# Reading a nanobody interface with Csm2

The starting design is a 112-residue nanobody (VHH) that lies against helices of its target, the CRISPR system Cms protein Csm2 from Thermosyntropha.

Starting nanobody: EVQLVESGGGLVQAGGSLRLSCVASGIIIEKRYMAWYRQPPGNERDWVATIHKGRTYYADSVKGRFTVSRDNAKNTLYLQMNSLEPEDTATYYCWDSRNNIWGQGTLVTVSS

Target, possibly a single domain of the protein: MAQTAAKSQDLIERARSIVEDMKGNDGKLAITTSQIRKFLAGVNRLENKYRIFKNDYISQHGRKPDKLPAEMEQEIRFLEVKLIYQVGRENNNYKKEKLKQFYNHLAPDIKNIGNNPEKFEEFCRLMEAITAFHKYEGGGE

Co-folded model of the target and the binder:
Amino acid sequence: MAQTAAKSQDLIERARSIVEDMKGNDGKLAITTSQIRKFLAGVNRLENKYRIFKNDYISQHGRKPDKLPAEMEQEIRFLEVKLIYQVGRENNNYKKEKLKQFYNHLAPDIKNIGNNPEKFEEFCRLMEAITAFHKYEGGGE
Amino acid sequence: EVQLVESGGGLVQAGGSLRLSCVASGIIIEKRYMAWYRQPPGNERDWVATIHKGRTYYADSVKGRFTVSRDNAKNTLYLQMNSLEPEDTATYYCWDSRNNIWGQGTLVTVSS
């Protein structure tokens, strides 16, 4: 309990810092949930895919898997494309720059998951926290 | 042109200490979201520590042993590494989030 809470606090503060870095000089968020919706949906789909795989694996083997399903490594890397697409379609230069910065914040985490289930689960928790702070700061739509 | 140059790596005995430096040019690092990552031999890069404004965050594996800081006058990011263990052996990278720019890395080897 205490160890898990301490771990969660640092991840939560990372998420807060990422969202704070997306604010402009006026203190307002430049990007909305709708602009990153396909990326968030992609993360959620992969999280659900892994949850099903993990539950089946535990039922069959009595322990958590050491690796993600074989195809998931490439699917996770493809999440970057969903953000890059939103950058490309944004016509407002200020909003485009903020979308690029959002992508840049996440790129190392996405690229470095590989086939590691623990890194993937951490990434999913980070994204949940980012989404929550983004909505709290008035970025929903 | 944005550049990050790491230094301070080397060979150290377990239990020892090292301080890594990352000198930035082409950006002002004050208040920026910056981080240290490390890549153990044959593995992916792992997040180590983040600094943003006056806040610092650490991976569980280094918490209490490593400290990230910066000297705004020198435009330099630091990683103080204490109580080093063989598992800390890796190439350490400085990273600027906004430009997604990495340094070339500095190798840290911790012997038993």
């Amino acid at each position: 309990m205490a160890q898990t809470a301490a771990k969660s606090q640092d991840l939560i503060e990372r998420a807060r810092s990422i969202v704070e870095d997306m604010k402009g000089n006026d203190g307002k968020l430049a990007i909305t949930t709708s602009q990153i919706r396909k990326f968030l949906a992609g993360v959620n789909r992969l999280e659900n895919k892994y949850r099903i795989f993990k539950n089946d694996y535990i039922s069959q083997h009595g322990r958590k898997p050491d690796k993600l399903p074989a195809e998931m490594e490439q699917e996770i890397r493809f999440l970057e494309v969903k953000l890059i697409y939103q950058v490309g379609r944004e016509n407002n230069n200020y909003k485009k720059e903020k979308l690029k910065q959002f992508y840049n914040h996440l790129a190392p985490d996405i690229k470095n998951i590989g086939n590691n289930p623990e890194k993937f689960e951490e990434f999913c928790r980070l994204m949940e926290a980012i989404t929550a702070f983004h909505k709290y700061e008035g970025g929903g739509e | 042109e944005v550049q990050l140059v790491e230094s301070g790596g080397g060979l150290v005995q377990a239990g020892g200490s090292l301080r890594l430096s990352c000198v930035a040019s082409g950006i002002i690092i004050e208040k920026r979201y910056m981080a240290w990552y490390r890549q153990p031999p044959g593995n992916e890069r792992d997040w180590v520590a983040t600094i943003h404004k006056g806040r610092t965050y650490y991976a569980d594996s280094v918490k209490g042993r490593f400290t990230v800081s910066r000297d705004n006058a020198k435009n330099t990011l630091y990683l103080q590494m204490n109580s080093l263990e063989p598992e800390d052996t890796a190439t350490y990278y400085c990273w600027d989030s906004r430009n997604n720019i990495w340094g070339q890395g500095t190798l840290v080897t911790v012997s038993s």

All structures and effects on binding described here are computed, not measured. Numbering is sequential along each chain and follows no antibody scheme. Residues belong to the nanobody unless marked as the target's.

In CDR1, Y33 rests on target S17, I18 and H105. From CDR2, H52 and Y57 both hydrogen-bond to target S17, while CDR3 meets target Q101, N104, H105 and P108. The framework also takes part, with W47 against target R14 and salt bridges to target D10 and K119.

Each variant is made from, and compared with, the best design so far, called the template.

## 1. K53N

What happens when lysine 53 in CDR2 becomes a shorter, neutral asparagine?

Result: The modelled interface improves, and K53N enters the template. K53 only grazes target E20, and N53 has no steady partner. Nearby, R55 loses its salt bridge to target E20, so the contacts do not explain the gain.

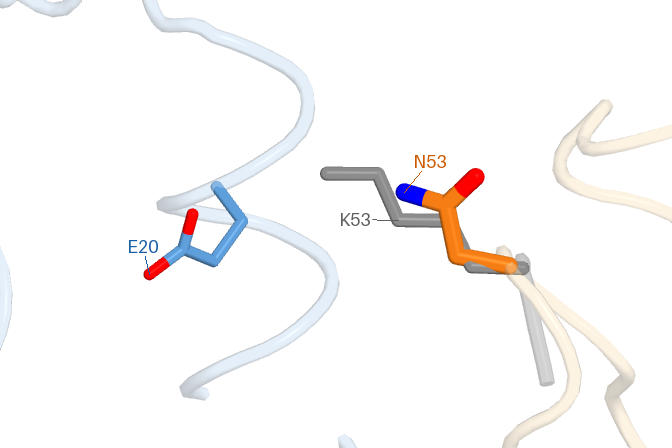
K53N beside target E20, with the old side chain in gray, the new one in orange and the target in blue. In every panel, a dashed line is a polar contact in that particular model; the description keeps to bonds found in a majority of the models.

## 2. Y57Q

How does the design respond to glutamine in place of tyrosine 57 in CDR2?

Result: The modelled interface deteriorates sharply, so Y57 stays. The tyrosine lies across target E13, R14 and S17 and hydrogen-bonds to that serine. With glutamine, the nanobody cannot be placed reliably. A flexible amide probably cannot replace a broad ring against this helix.

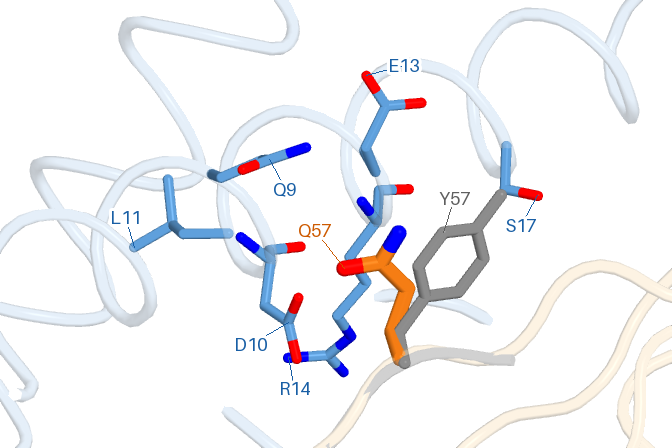
Y57Q, overlaid on the earlier pose, near target E13, R14 and S17.

## 3. W95M

What follows from exchanging tryptophan 95 in CDR3 for methionine?

Result: The modelled interface deteriorates greatly, and the template keeps W95. Its indole rests on target N104 and P108, whereas the variant has no dependable pose. Methionine is also hydrophobic, which suggests that the ring's size and flat shape matter.

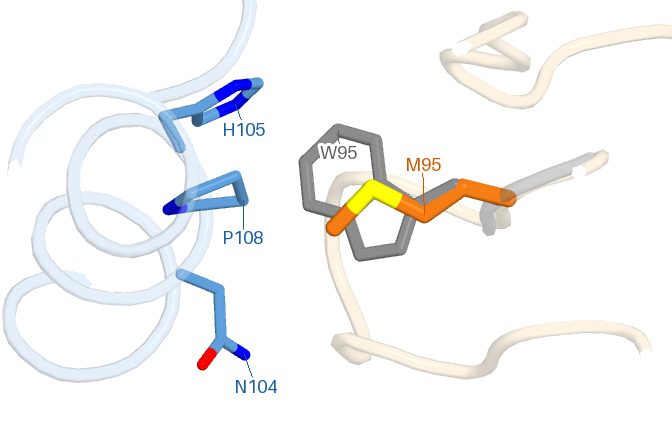
W95M, overlaid on the earlier pose, with target N104, H105 and P108.

## 4. Y33T

Tyrosine 33 in CDR1 becomes threonine. What is the effect?

Result: The modelled interface improves greatly, and the template is now Y33T/K53N. Where tyrosine touches target S17, I18 and H105, threonine sits against target D21 and hydrogen-bonds to it.

The nanobody also shifts. E44 gains a salt bridge to target K119, W47 reaches target E13 and T50 meets target S17, while Y37 leaves target P108 and both E44 and R45 lose contacts with target N112. The gain may come from a short hydroxyl-bearing side chain suiting the carboxylate, together with the new seating.

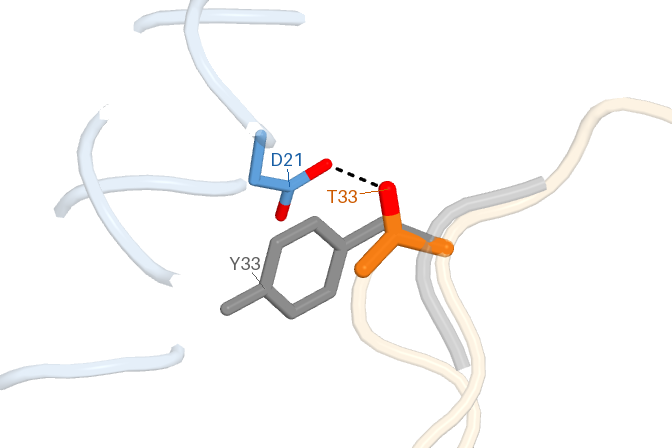
Y33T with target D21, the old binder overlaid on the new pose.

## 5. S97Y

What does tyrosine do in place of serine 97 in CDR3?

Result: The modelled interface deteriorates markedly, and S97 is retained. Serine hydrogen-bonds to target D21, makes a backbone hydrogen bond to target N104 and touches target H105. No trustworthy pose emerges with tyrosine, whose ring plausibly carries its hydroxyl too far out for this polar site.

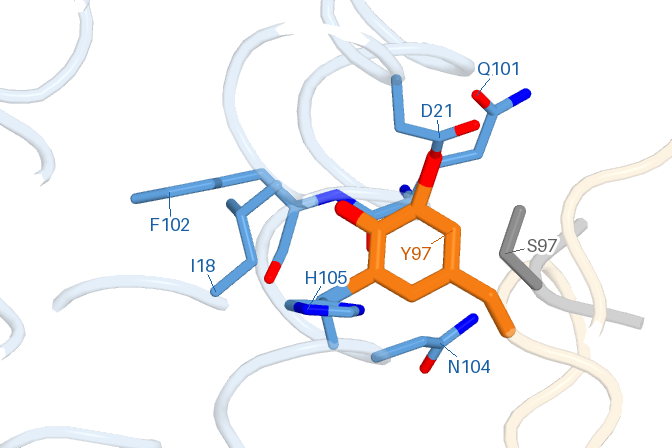
S97Y among target D21, Q101, N104 and H105.

## 6. R98N

How does a variant fare with asparagine replacing arginine 98 in CDR3?

Result: The modelled interface deteriorates, so the edit is dropped. Arginine lies along target E97 and Q101 and forms a salt bridge with the glutamate. Asparagine touches and hydrogen-bonds to target Q101 alone, which apparently does not repay the lost charge pair.

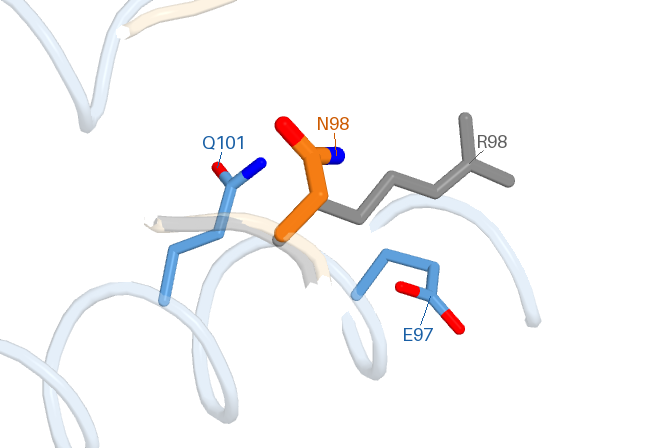
R98N with target E97 and Q101.

## 7. T33A

What happens if threonine 33 becomes alanine?

Result: The modelled interface deteriorates by a wide margin, and T33 stays. Alanine loses the hydrogen bond and only brushes target S17 and D21. The pose shifts, undoing the contacts that E44, W47 and T50 gained with Y33T and returning Y37 to target P108. This suggests that threonine offers more than small size, most likely through its bond to target D21.

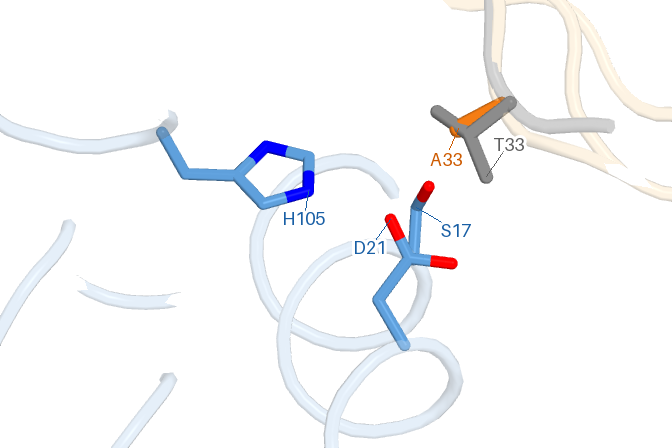
T33A with target S17 and D21, the old binder overlaid on the new pose.

## 8. H52Y

Histidine 52 in CDR2 is exchanged for tyrosine. How does the design respond?

Result: The modelled interface deteriorates steeply, and the template is unchanged. Histidine leans on target E20, but the tyrosine variant cannot be positioned with confidence. The longer aromatic side chain may be too bulky here.

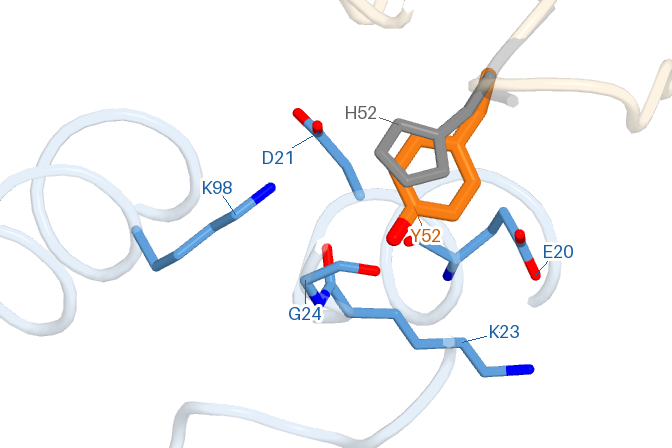
H52Y, overlaid on the earlier pose, near target E20, D21 and K23.

## 9. H52V

What does valine do at the same position?

Result: The modelled interface improves, and H52V joins the template. Valine keeps histidine's contact with target E20 and adds target D21. Its neighbour N53 now hydrogen-bonds to the backbone and side chain of target E20, while Y57 loses its hydrogen bond to that residue. W47 also reaches target D10. A compact, branched side chain may let the loop settle more closely against the helix.

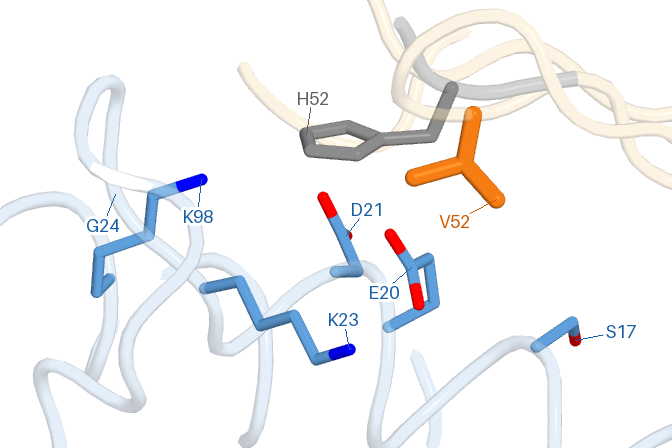
H52V near target S17, E20, D21 and K23.

## 10. Y58Q

What follows when tyrosine 58 in CDR2 becomes glutamine?

Result: The modelled interface is essentially unchanged, so Y58 remains. Either side chain only skims target E13, and W47 loses contact with target D10 at no evident cost. Unlike Y57, this tyrosine seems to contribute little.

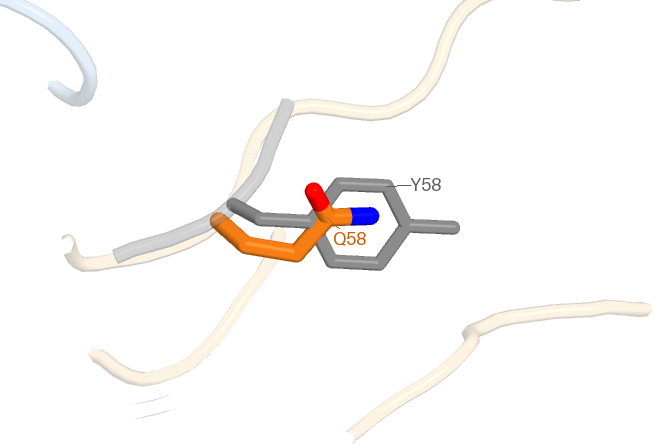
Y58Q, with no target residue close enough to be drawn.

## 11. T50W

How does tryptophan fare in place of threonine 50 in CDR2?

Result: The modelled interface deteriorates severely, and T50 is kept. Threonine sits on target S17, whereas tryptophan reaches target R14 and P108 in a shifted pose. E44 loses a hydrogen bond to target N112, W47 leaves target D10 and V52 leaves target D21. The large ring appears to make its own contacts at the expense of the wider fit.

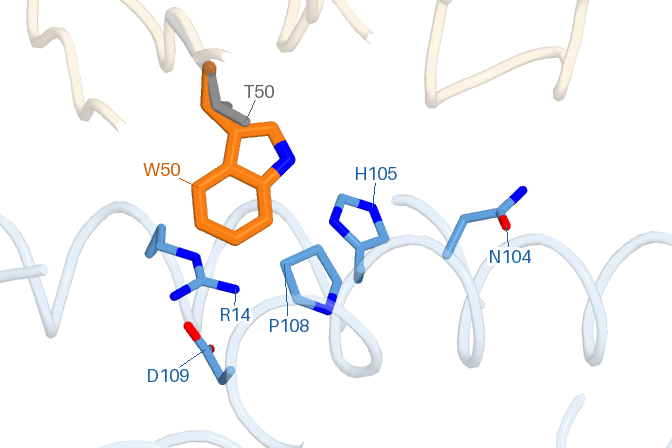
T50W near target R14, H105 and P108, the old binder overlaid on the new pose.

## 12. R98K

Arginine 98 becomes lysine. What is the effect?

Result: The modelled interface holds about level, and the template keeps R98. Lysine preserves the salt bridge to target E97 but not the contact with target Q101. Elsewhere, R55 gains contact with target E20, E44 loses its bond to target N112 and S97 stops touching target H105. Read alongside R98N, this points to a long, positive side chain as the useful feature.

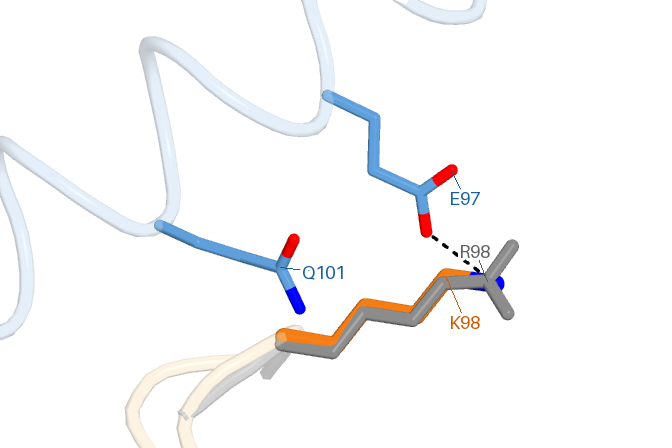
R98K with target E97 and Q101.

## 13. Y58S

What happens with serine in place of tyrosine 58?

Result: There is little change in the modelled interface, and the edit is not adopted. Serine, like tyrosine, hardly reaches target E13, although K63 gains a salt bridge to that glutamate. Position 58 again looks peripheral.

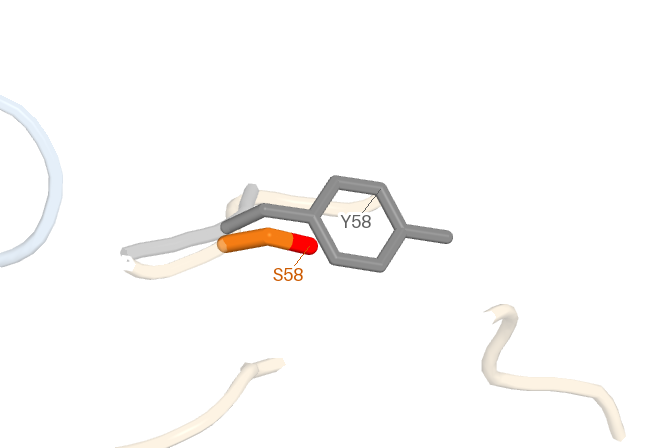
Y58S, with no target residue near enough to be shown.

## 14. N53R

How does the design respond when asparagine 53 becomes arginine?

Result: The modelled interface stays much the same, so N53 remains. Arginine trades asparagine's hydrogen bonds to target E20 for a salt bridge, touches target K23 and hydrogen-bonds to the backbone of target G24. Meanwhile, A59 loses contact with target D10. The gains and losses seem to balance.

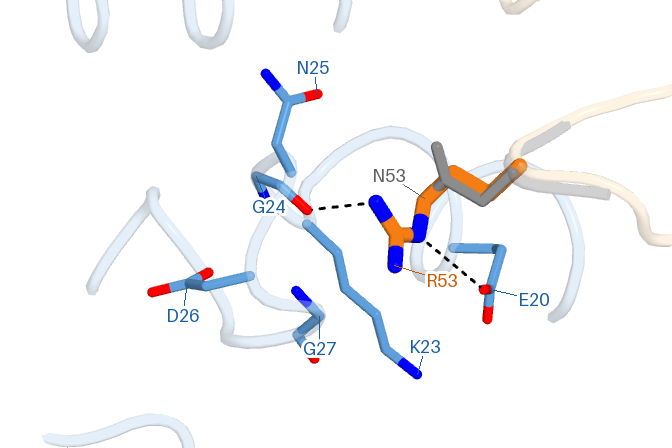
N53R near target E20, K23 and G24.

## 15. S97Y

What does tyrosine at position 97 do now that the template carries V52?

Result: The modelled interface again deteriorates sharply, and S97 stays. Tyrosine retains the backbone hydrogen bond to target N104 and the contact with target H105, but loses serine's hydrogen bonds to target D21 and Q101. E44 also loses its bond to target N112. The outcome on both templates supports the idea that this hydroxyl needs to sit close to the backbone.

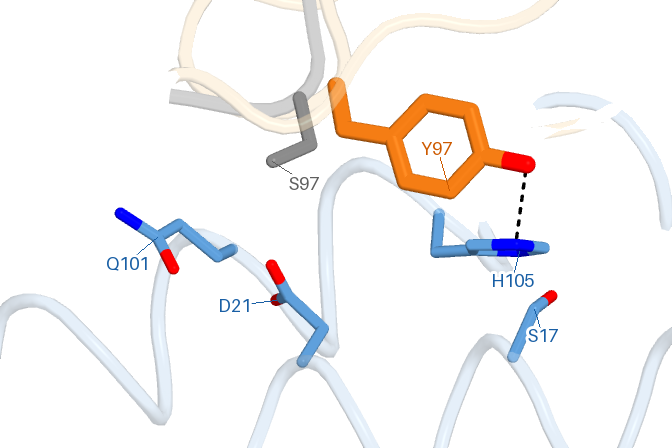
S97Y with target S17, D21, Q101 and H105.

## What this target wants from a binder

The best design overall is Y33T/H52V/K53N. Its modelled interface is greatly improved over the start and is predicted with confidence.

Final nanobody: EVQLVESGGGLVQAGGSLRLSCVASGIIIEKRTMAWYRQPPGNERDWVATIVNGRTYYADSVKGRFTVSRDNAKNTLYLQMNSLEPEDTATYYCWDSRNNIWGQGTLVTVSS

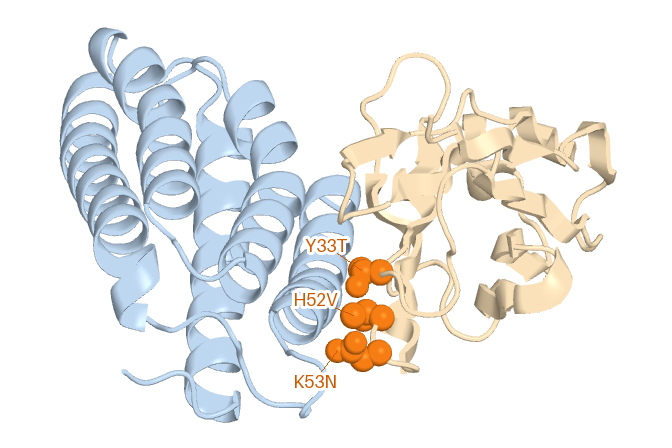
The final complex, with the target in pale blue, the binder in pale orange and the side chains changed by Y33T/H52V/K53N as orange spheres.

The predictions favor short hydroxyl-bearing side chains, T33 and S97, directed at target D21. They also favor aromatic rings where the nanobody lies across the helices: Y57 on target R16, S17 and E20, and W95 on target N104 and H105. Positions 50 and 52 do best with compact residues, threonine against target S17 and valine against target E20 and D21.

Position 98 prefers arginine or lysine to pair with target E97. Asparagine and arginine serve about equally at 53, beside target E20, and position 58 tolerates glutamine or serine. Framework residues E44, D46 and W47 extend the interface, though no variant tests them directly.

The predictions argue against large aromatics at 33, 50, 52 and 97, against alanine at 33, and against giving up the rings at 57 and 95 or the positive charge at 98.